User: How can a small protein grip a surface where exposed nonpolar side chains lie among charged groups and backbone atoms that need hydrogen-bond partners? That is the problem at this site on excinuclease ABC subunit C from Bacteroidota, and I have a 63-residue minibinder for it.

The target, possibly a single domain of the protein: MNYFYILFSENLNQYYVGHTSESLEERLRKHLSNHSGFTGKTKDWIVVYFEEFETKSLAYKRELEVKKWKSKVRIIKLIKSSAG

The starting binder: QPADRIDSAADLSPEERERFARSSQARVYRLMEERGMTVEEVADRYHMSPENLRRVIVHFIRQ

Modelled complex:
Amino acid sequence: MNYFYILFSENLNQYYVGHTSESLEERLRKHLSNHSGFTGKTKDWIVVYFEEFETKSLAYKRELEVKKWKSKVRIIKLIKSSAG
Amino acid sequence: QPADRIDSAADLSPEERERFARSSQARVYRLMEERGMTVEEVADRYHMSPENLRRVIVHFIRQ
Repeated sequence: MNYFYILFSENLNQYYVGHTSESLEERLRKHLSNHSGFTGKTKDWIVVYFEEFETKSLAYKRELEVKKWKSKVRIIKLIKSSAG
Repeated sequence: QPADRIDSAADLSPEERERFARSSQARVYRLMEERGMTVEEVADRYHMSPENLRRVIVHFIRQ
């Protein structure tokens, strides 16, 4: 299964948007263990949203779409929606 | 043990407990199970709807 996902850090008050062909648990573990990357700046990242896709290409397309928003407000609205 | 409801880390296999304890998702579980916080209280803390929080919780722990 392929995922589009959003992480949130309370410490940074920031979102991270990504996609993966791995399990979300394995991907999150890698983010938390990578001290040199953007997500390595803190250890309090939590998955706050995800969508499942049949292919990695579709998950990547969704990531690019959301990144183009450049809008924290729209990301929060997506995370809070009942459509998940 | 059936995964109908996870009340504590004792309901998980040793491997699941170790993985769960290392992830930041384990904090969500602890806030609910050990500190008695409601789904709504935890969801508000993370800017999520309660429905979305339940989906995230279920995805990260055994059903």

Model: A binder has to cover the nonpolar groups while compensating the polar ones for the water they lose. Every structure and outcome here comes from computation, not from a measurement of binding. Each variant is compared with the parent, meaning the best design so far.

User: What does Q25N/N52S do to the starting binder?

Model: Binder Gln25, in a loop, rests on target Ile46 and hydrogen-bonds to the Val47 backbone. Binder Asn52, in helix 4, bonds to the backbone of target Val48 and Ile79. With both shortened, the modelled interaction gets weaker, and no reliable pose emerges. The shorter side chains may fail to reach the target backbone, though neither mutation can be blamed individually.

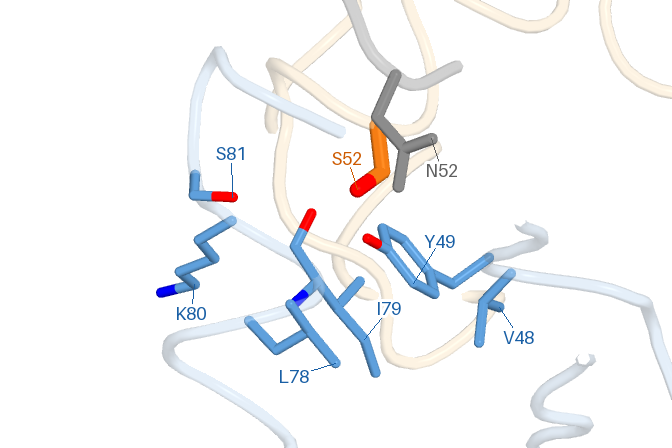
N52S laid onto the parent's pose near target Val48 and Ile79, with the old side chain gray, the new one orange and target residues blue. These views use one predicted model apiece and draw its polar contacts as dashes; only those that persist from model to model count as bonds in the text.

User: And S24Y/H47V?

Model: Both sit in binder loops, where Ser24 hydrogen-bonds to the backbone of target Trp45 and His47 leans on target Phe8. The modelled interaction is about unchanged, so the parent stays. The tyrosine lies against target Leu32 and Ile46, and the valine against Ile76 and Lys80. New packing may roughly repay the lost contacts.

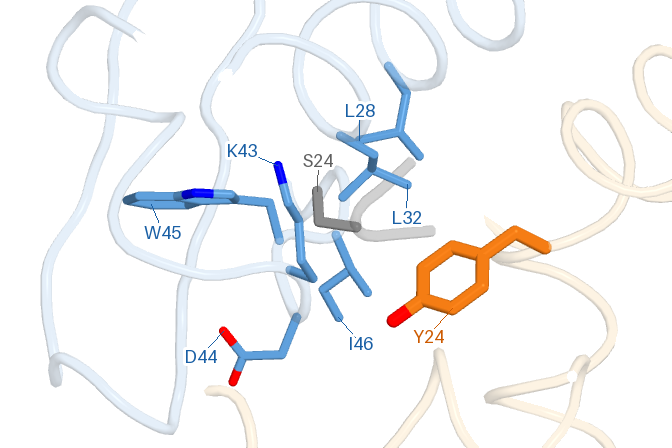
S24Y near target Leu32, Trp45 and Ile46, with the parent laid onto the new pose.

User: What about R19H/R45H?

Model: Binder Arg19, in helix 1, only grazes target Glu25, while Arg45, in helix 3, forms a salt bridge with target Glu10. The pair weakens the modelled interaction and leaves the binder's placement uncertain. Histidine is shorter and mostly neutral, so losing the bridge is a plausible cause, but it is not isolated here.

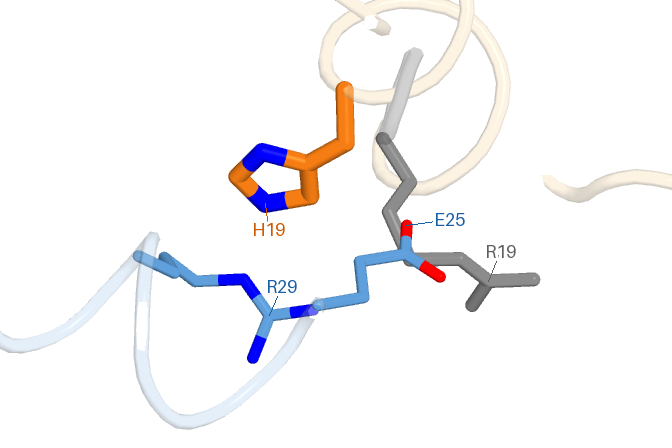
R19H laid onto the parent's pose beside target Glu25 and Arg29.

User: How does F60V fare?

Model: Phe60, in binder helix 4, covers target Leu24, Glu25 and Val47. The modelled interaction gets weaker with valine. There is no dependable pose to inspect, but a small branched side chain probably cannot span the patch that the ring covers.

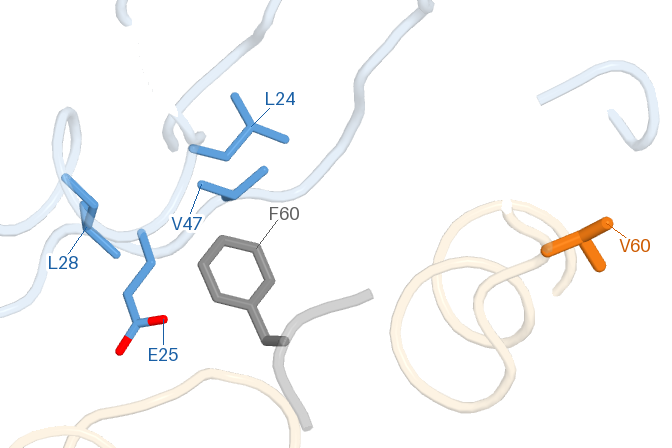
F60V placed on the parent's pose among target Leu24, Glu25, Leu28 and Val47.

User: What happens with S49E?

Model: Ser49 sits in a binder loop against target Lys80. Although glutamate beside lysine looks attractive, the modelled interaction weakens, and the complex has no clear arrangement. Perhaps the larger side chain fits poorly, or shedding its water costs more than an exposed ion pair returns.

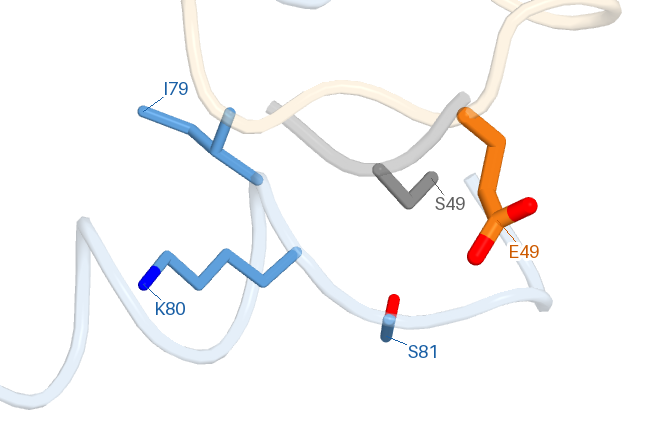
S49E overlaid on the parent's pose near target Ile79, Lys80 and Ser81.

User: And V56L?

Model: Val56, in binder helix 4, touches target Phe50. Leucine leaves the modelled interaction about level and is not kept. It reaches target Val47 and Val48 as well as Phe50, but the binder adopts a different pose, so the added bulk may rearrange the interface rather than fill a gap.

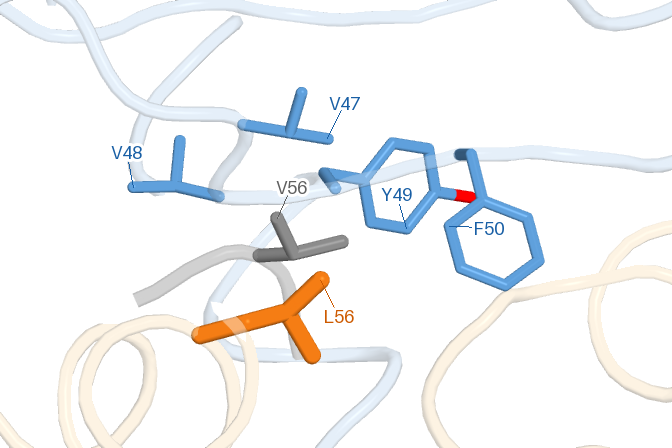
V56L near target Val47, Val48 and Phe50, with the parent laid onto the new pose.

User: What does H47Q do?

Model: It removes the binder loop's imidazole ring from target Phe8. The result is a weaker modelled interaction, without a trustworthy pose. A flexible polar amide may suit this partly nonpolar surface less well than a compact ring.

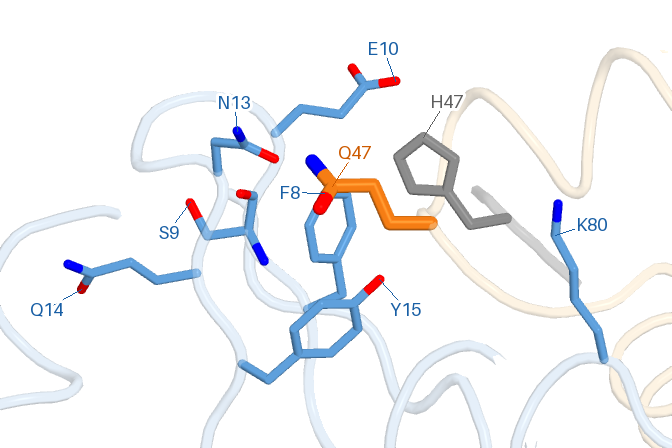
H47Q set on the parent's pose near target Phe8, Tyr15 and Lys80.

User: And H47K, at the same position?

Model: Lysine replaces that same ring beside target Phe8. Again the modelled interaction gets weaker, and the placement is unresolved. Repulsion from target Lys80 could contribute, though the result with neutral glutamine suggests that charge is not the whole explanation.

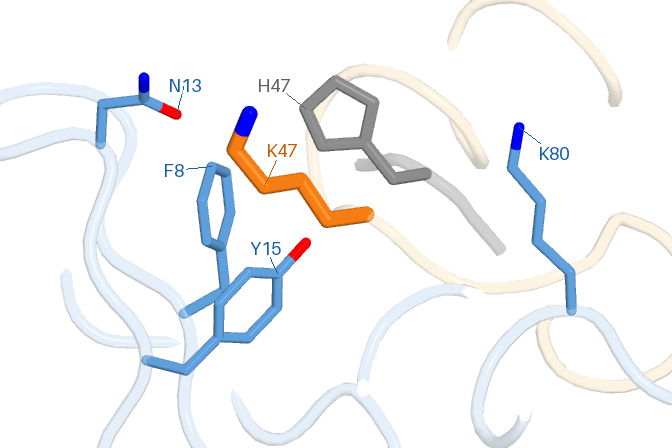
H47K set on the parent's pose near target Phe8, Asn13, Tyr15 and Lys80.

User: What about S24L?

Model: This removes the binder serine that bonds to the backbone of target Trp45. The modelled interaction gets stronger, and the variant becomes the parent. The leucine nestles against target Leu28, Arg29 and Leu32, while its backbone hydrogen-bonds to Glu25. Elsewhere, binder Arg27 gains a salt bridge with target Glu10, and binder His47 leaves target Phe8. The benefit may come from how the loop settles as much as from leucine's own packing.

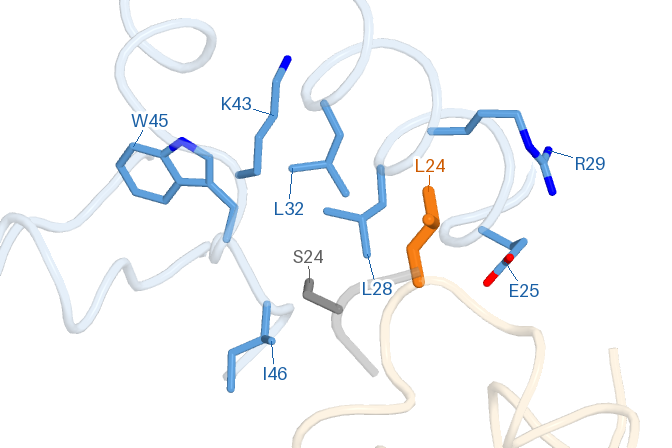
S24L with target Glu25, Leu28, Arg29 and Leu32.

User: How does D7R/F20L/E51R compare with that parent?

Model: Binder Asp7, in a loop, and Phe20, in helix 1, have no lasting target contact, while Glu51, in helix 4, touches target Ser82. Together the mutations strengthen the modelled interaction, and all are carried forward. Arg7 and Leu20 still make no steady contact, but Arg51 adds a hydrogen bond to the backbone of target Ser82. Binder Arg27 trades its salt bridge for packing against target Asp44, and binder Tyr46 meets target Glu10. The new hydrogen bond may help, but its share cannot be separated.

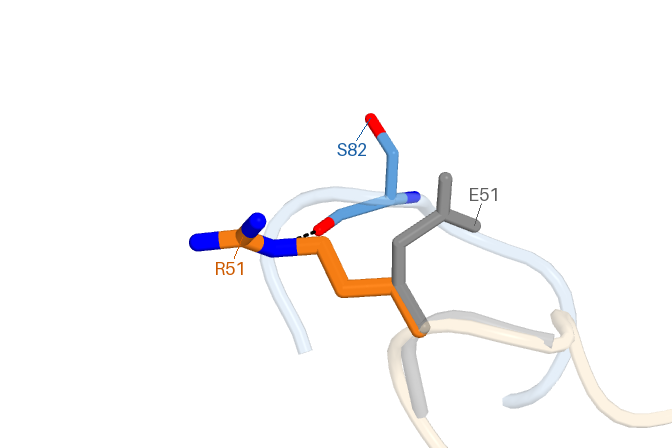
E51R beside target Ser82.

User: What comes of S23D/V56L?

Model: Binder Ser23, in a loop, brushes target Glu25, and binder Val56 rests on target Phe50. The modelled interaction becomes much weaker, with no convincing pose. Since V56L alone is neutral in an earlier parent, repulsion between the aspartate and target Glu25 is a reasonable suspicion, although leucine may also fit this parent less well.

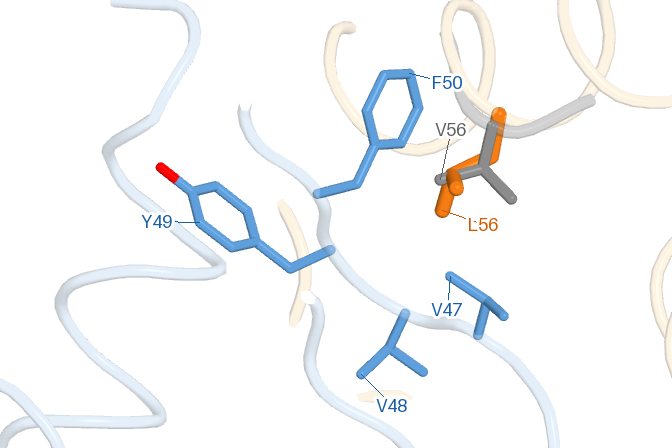
V56L with target Val47, Val48, Tyr49 and Phe50.

User: And R51L?

Model: Binder Arg51 lies against target Ser82 and bonds to its backbone. Leucine makes the modelled interaction weaker. It keeps the packing but loses the hydrogen bond, which suggests that this polar target loop prefers arginine's reach, donor groups or charge.

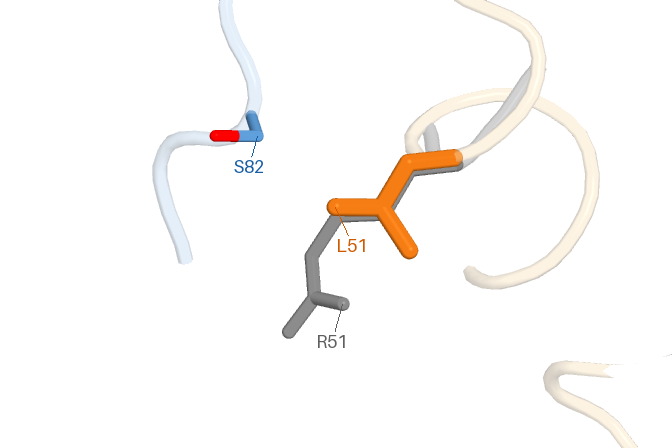
R51L beside target Ser82.

User: What does R27L/R45I do?

Model: Arg27, in binder helix 2, lies along target Asp44 and Ile46, and binder Arg45 pairs with target Glu10. A far weaker modelled interaction follows, and the binder cannot be placed with confidence. Removing both positive charges probably leaves these acidic target residues without suitable partners.

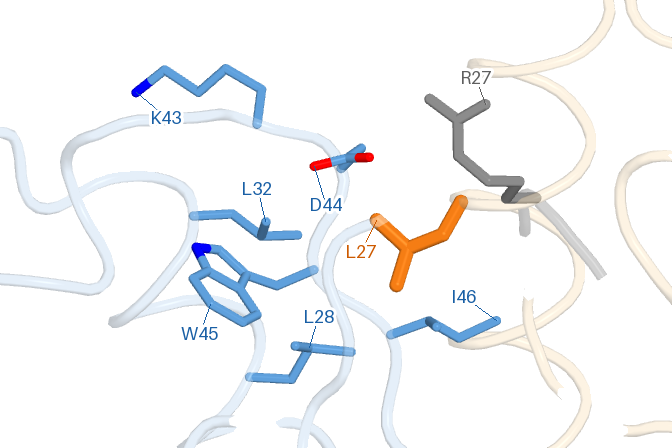
R27L near target Asp44, Trp45 and Ile46.

User: How about H47A/V56W/Q63R?

Model: In this parent, binder His47 only skims target Tyr15, Ile76, Ile79 and Lys80. Binder Val56 contacts target Phe50, and the terminal Gln63 just reaches target Ser23. The modelled interaction weakens sharply, leaving no reliable pose. Tryptophan may crowd helix 4 away from the target, but the other mutations could also contribute.

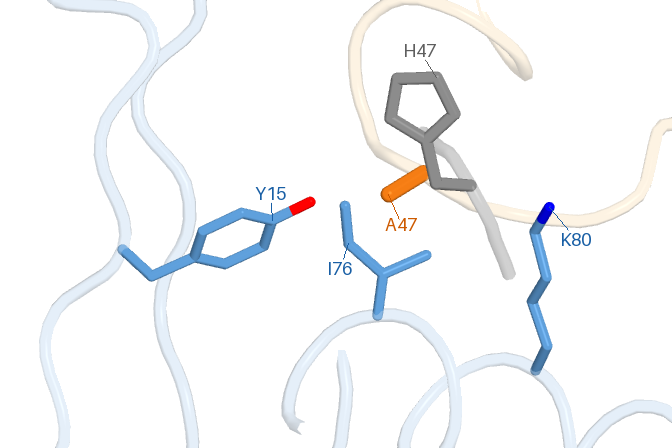
H47A with target Tyr15, Ile76 and Lys80.

User: What happens with R45F?

Model: Binder Arg45 offers target Glu10 both packing and a salt bridge. With phenylalanine, the modelled interaction gets much weaker. The ring still touches Glu10 but cannot pair with its charge, and the pose shifts. Binder Leu24 loses its hold on target Glu25 and Leu28, while new contacts form with target Asp44, Ile76 and Val47. The salt bridge therefore seems to help position the whole binder.

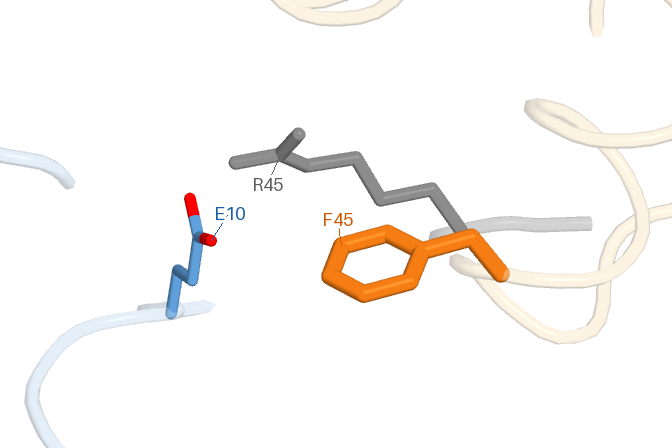
R45F beside target Glu10.

User: And R27H/H47M/R55V?

Model: Binder Arg27 contacts target Asp44 and Ile46, and binder His47 lightly touches the surface around target Ile76. Arg55, in binder helix 4, lies on target Phe50 and bonds to its backbone. Here the modelled interaction is far weaker, with no settled pose. Valine's side chain cannot donate a hydrogen bond and histidine lacks arginine's reach, so several losses may add up.

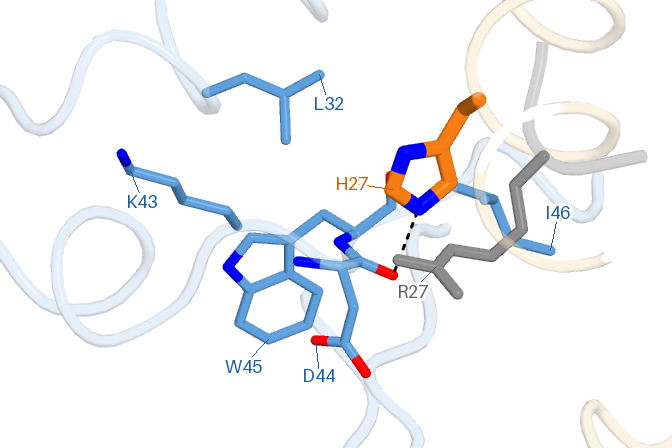
R27H near target Asp44, Trp45 and Ile46.

User: What about L24G/Y46F?

Model: Binder Leu24 touches target Glu25, Leu28, Arg29 and Leu32, with a backbone hydrogen bond to Glu25. Tyr46, in binder helix 3, sits against target Phe8, Glu10 and Ile46. The modelled interaction grows stronger, making this the parent. Glycine gives up the packing but keeps the backbone bond, and phenylalanine retains the tyrosine's contacts. Binder Gln25 now reaches target Leu28, Arg27 regains its bridge to target Glu10, and His47 meets target Ile76. Glycine may let the loop settle closer, or removing the hydroxyl may make the ring easier to bury; neither effect is isolated.

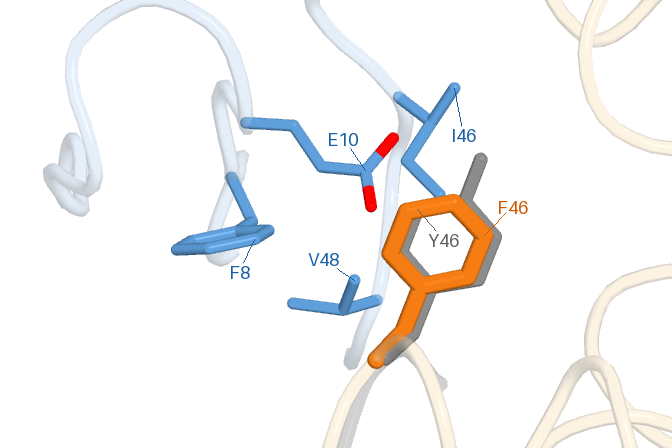
Y46F with target Phe8, Glu10, Ile46 and Val48.

User: How does F60V/Q63V fare?

Model: Binder Phe60 now covers target Leu24, Glu25, Leu28 and Val47, and binder Gln63 touches target Glu25. The modelled interaction gets weaker. Val60 reaches only target Glu25, and Val63 has no steady partner. Binder Gln25, Arg27 and His47 also lose packing, although Arg51 recovers a bond to the backbone of target Ser82. As with F60V alone, uncovering the nonpolar patch is a likely cost.

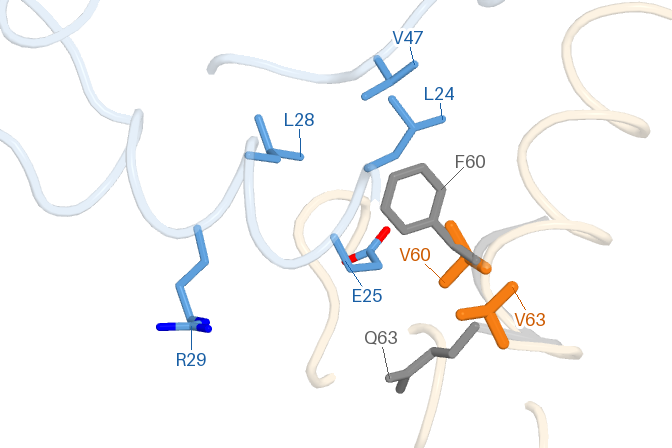
F60V/Q63V with target Leu24, Glu25, Leu28 and Val47.

User: Which design is best overall?

Model: It is the parent produced by L24G/Y46F, which differs from the start by D7R/F20L/S24G/Y46F/E51R. Its modelled interaction is far stronger than the starting binder's, and its interface is predicted with confidence.

Its sequence: QPADRIRSAADLSPEERERLARSGQARVYRLMEERGMTVEEVADRFHMSPRNLRRVIVHFIRQ

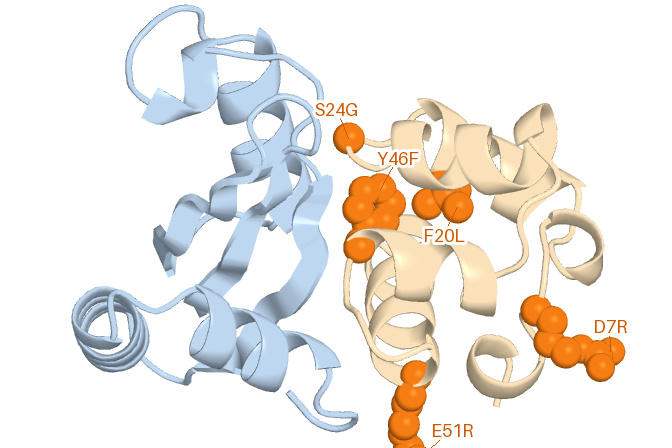
The whole final complex, with the target pale blue, the binder pale orange and side chains that differ from the start as orange spheres.

User: So what does this target want from a binder?

Model: The predictions favor nonpolar packing held in register by polar contacts. Binder position 60 suits a large ring over target Leu24, Leu28 and Val47, and position 46 an aromatic against target Phe8 and Ile46. Binder Val56 and Met48 extend that surface, although Met48 is never varied.

Binder Gln25, Asn52 and Arg55 hydrogen-bond to the backbone of the target strand running from Val47 to Phe50, though the case for keeping them rests on combined mutations. Arginine is favored at binder position 45, opposite target Glu10, at 51, beside target Ser82, and probably at 27. At binder position 24, a backbone bond to target Glu25 appears to matter more than bulk.

The predictions disfavor removing those arginines, shrinking binder Phe60 to valine, or placing glutamate at binder position 49 or glutamine or lysine at 47. Extra bulk at binder position 56 brings no predicted gain, even when it touches more of the target.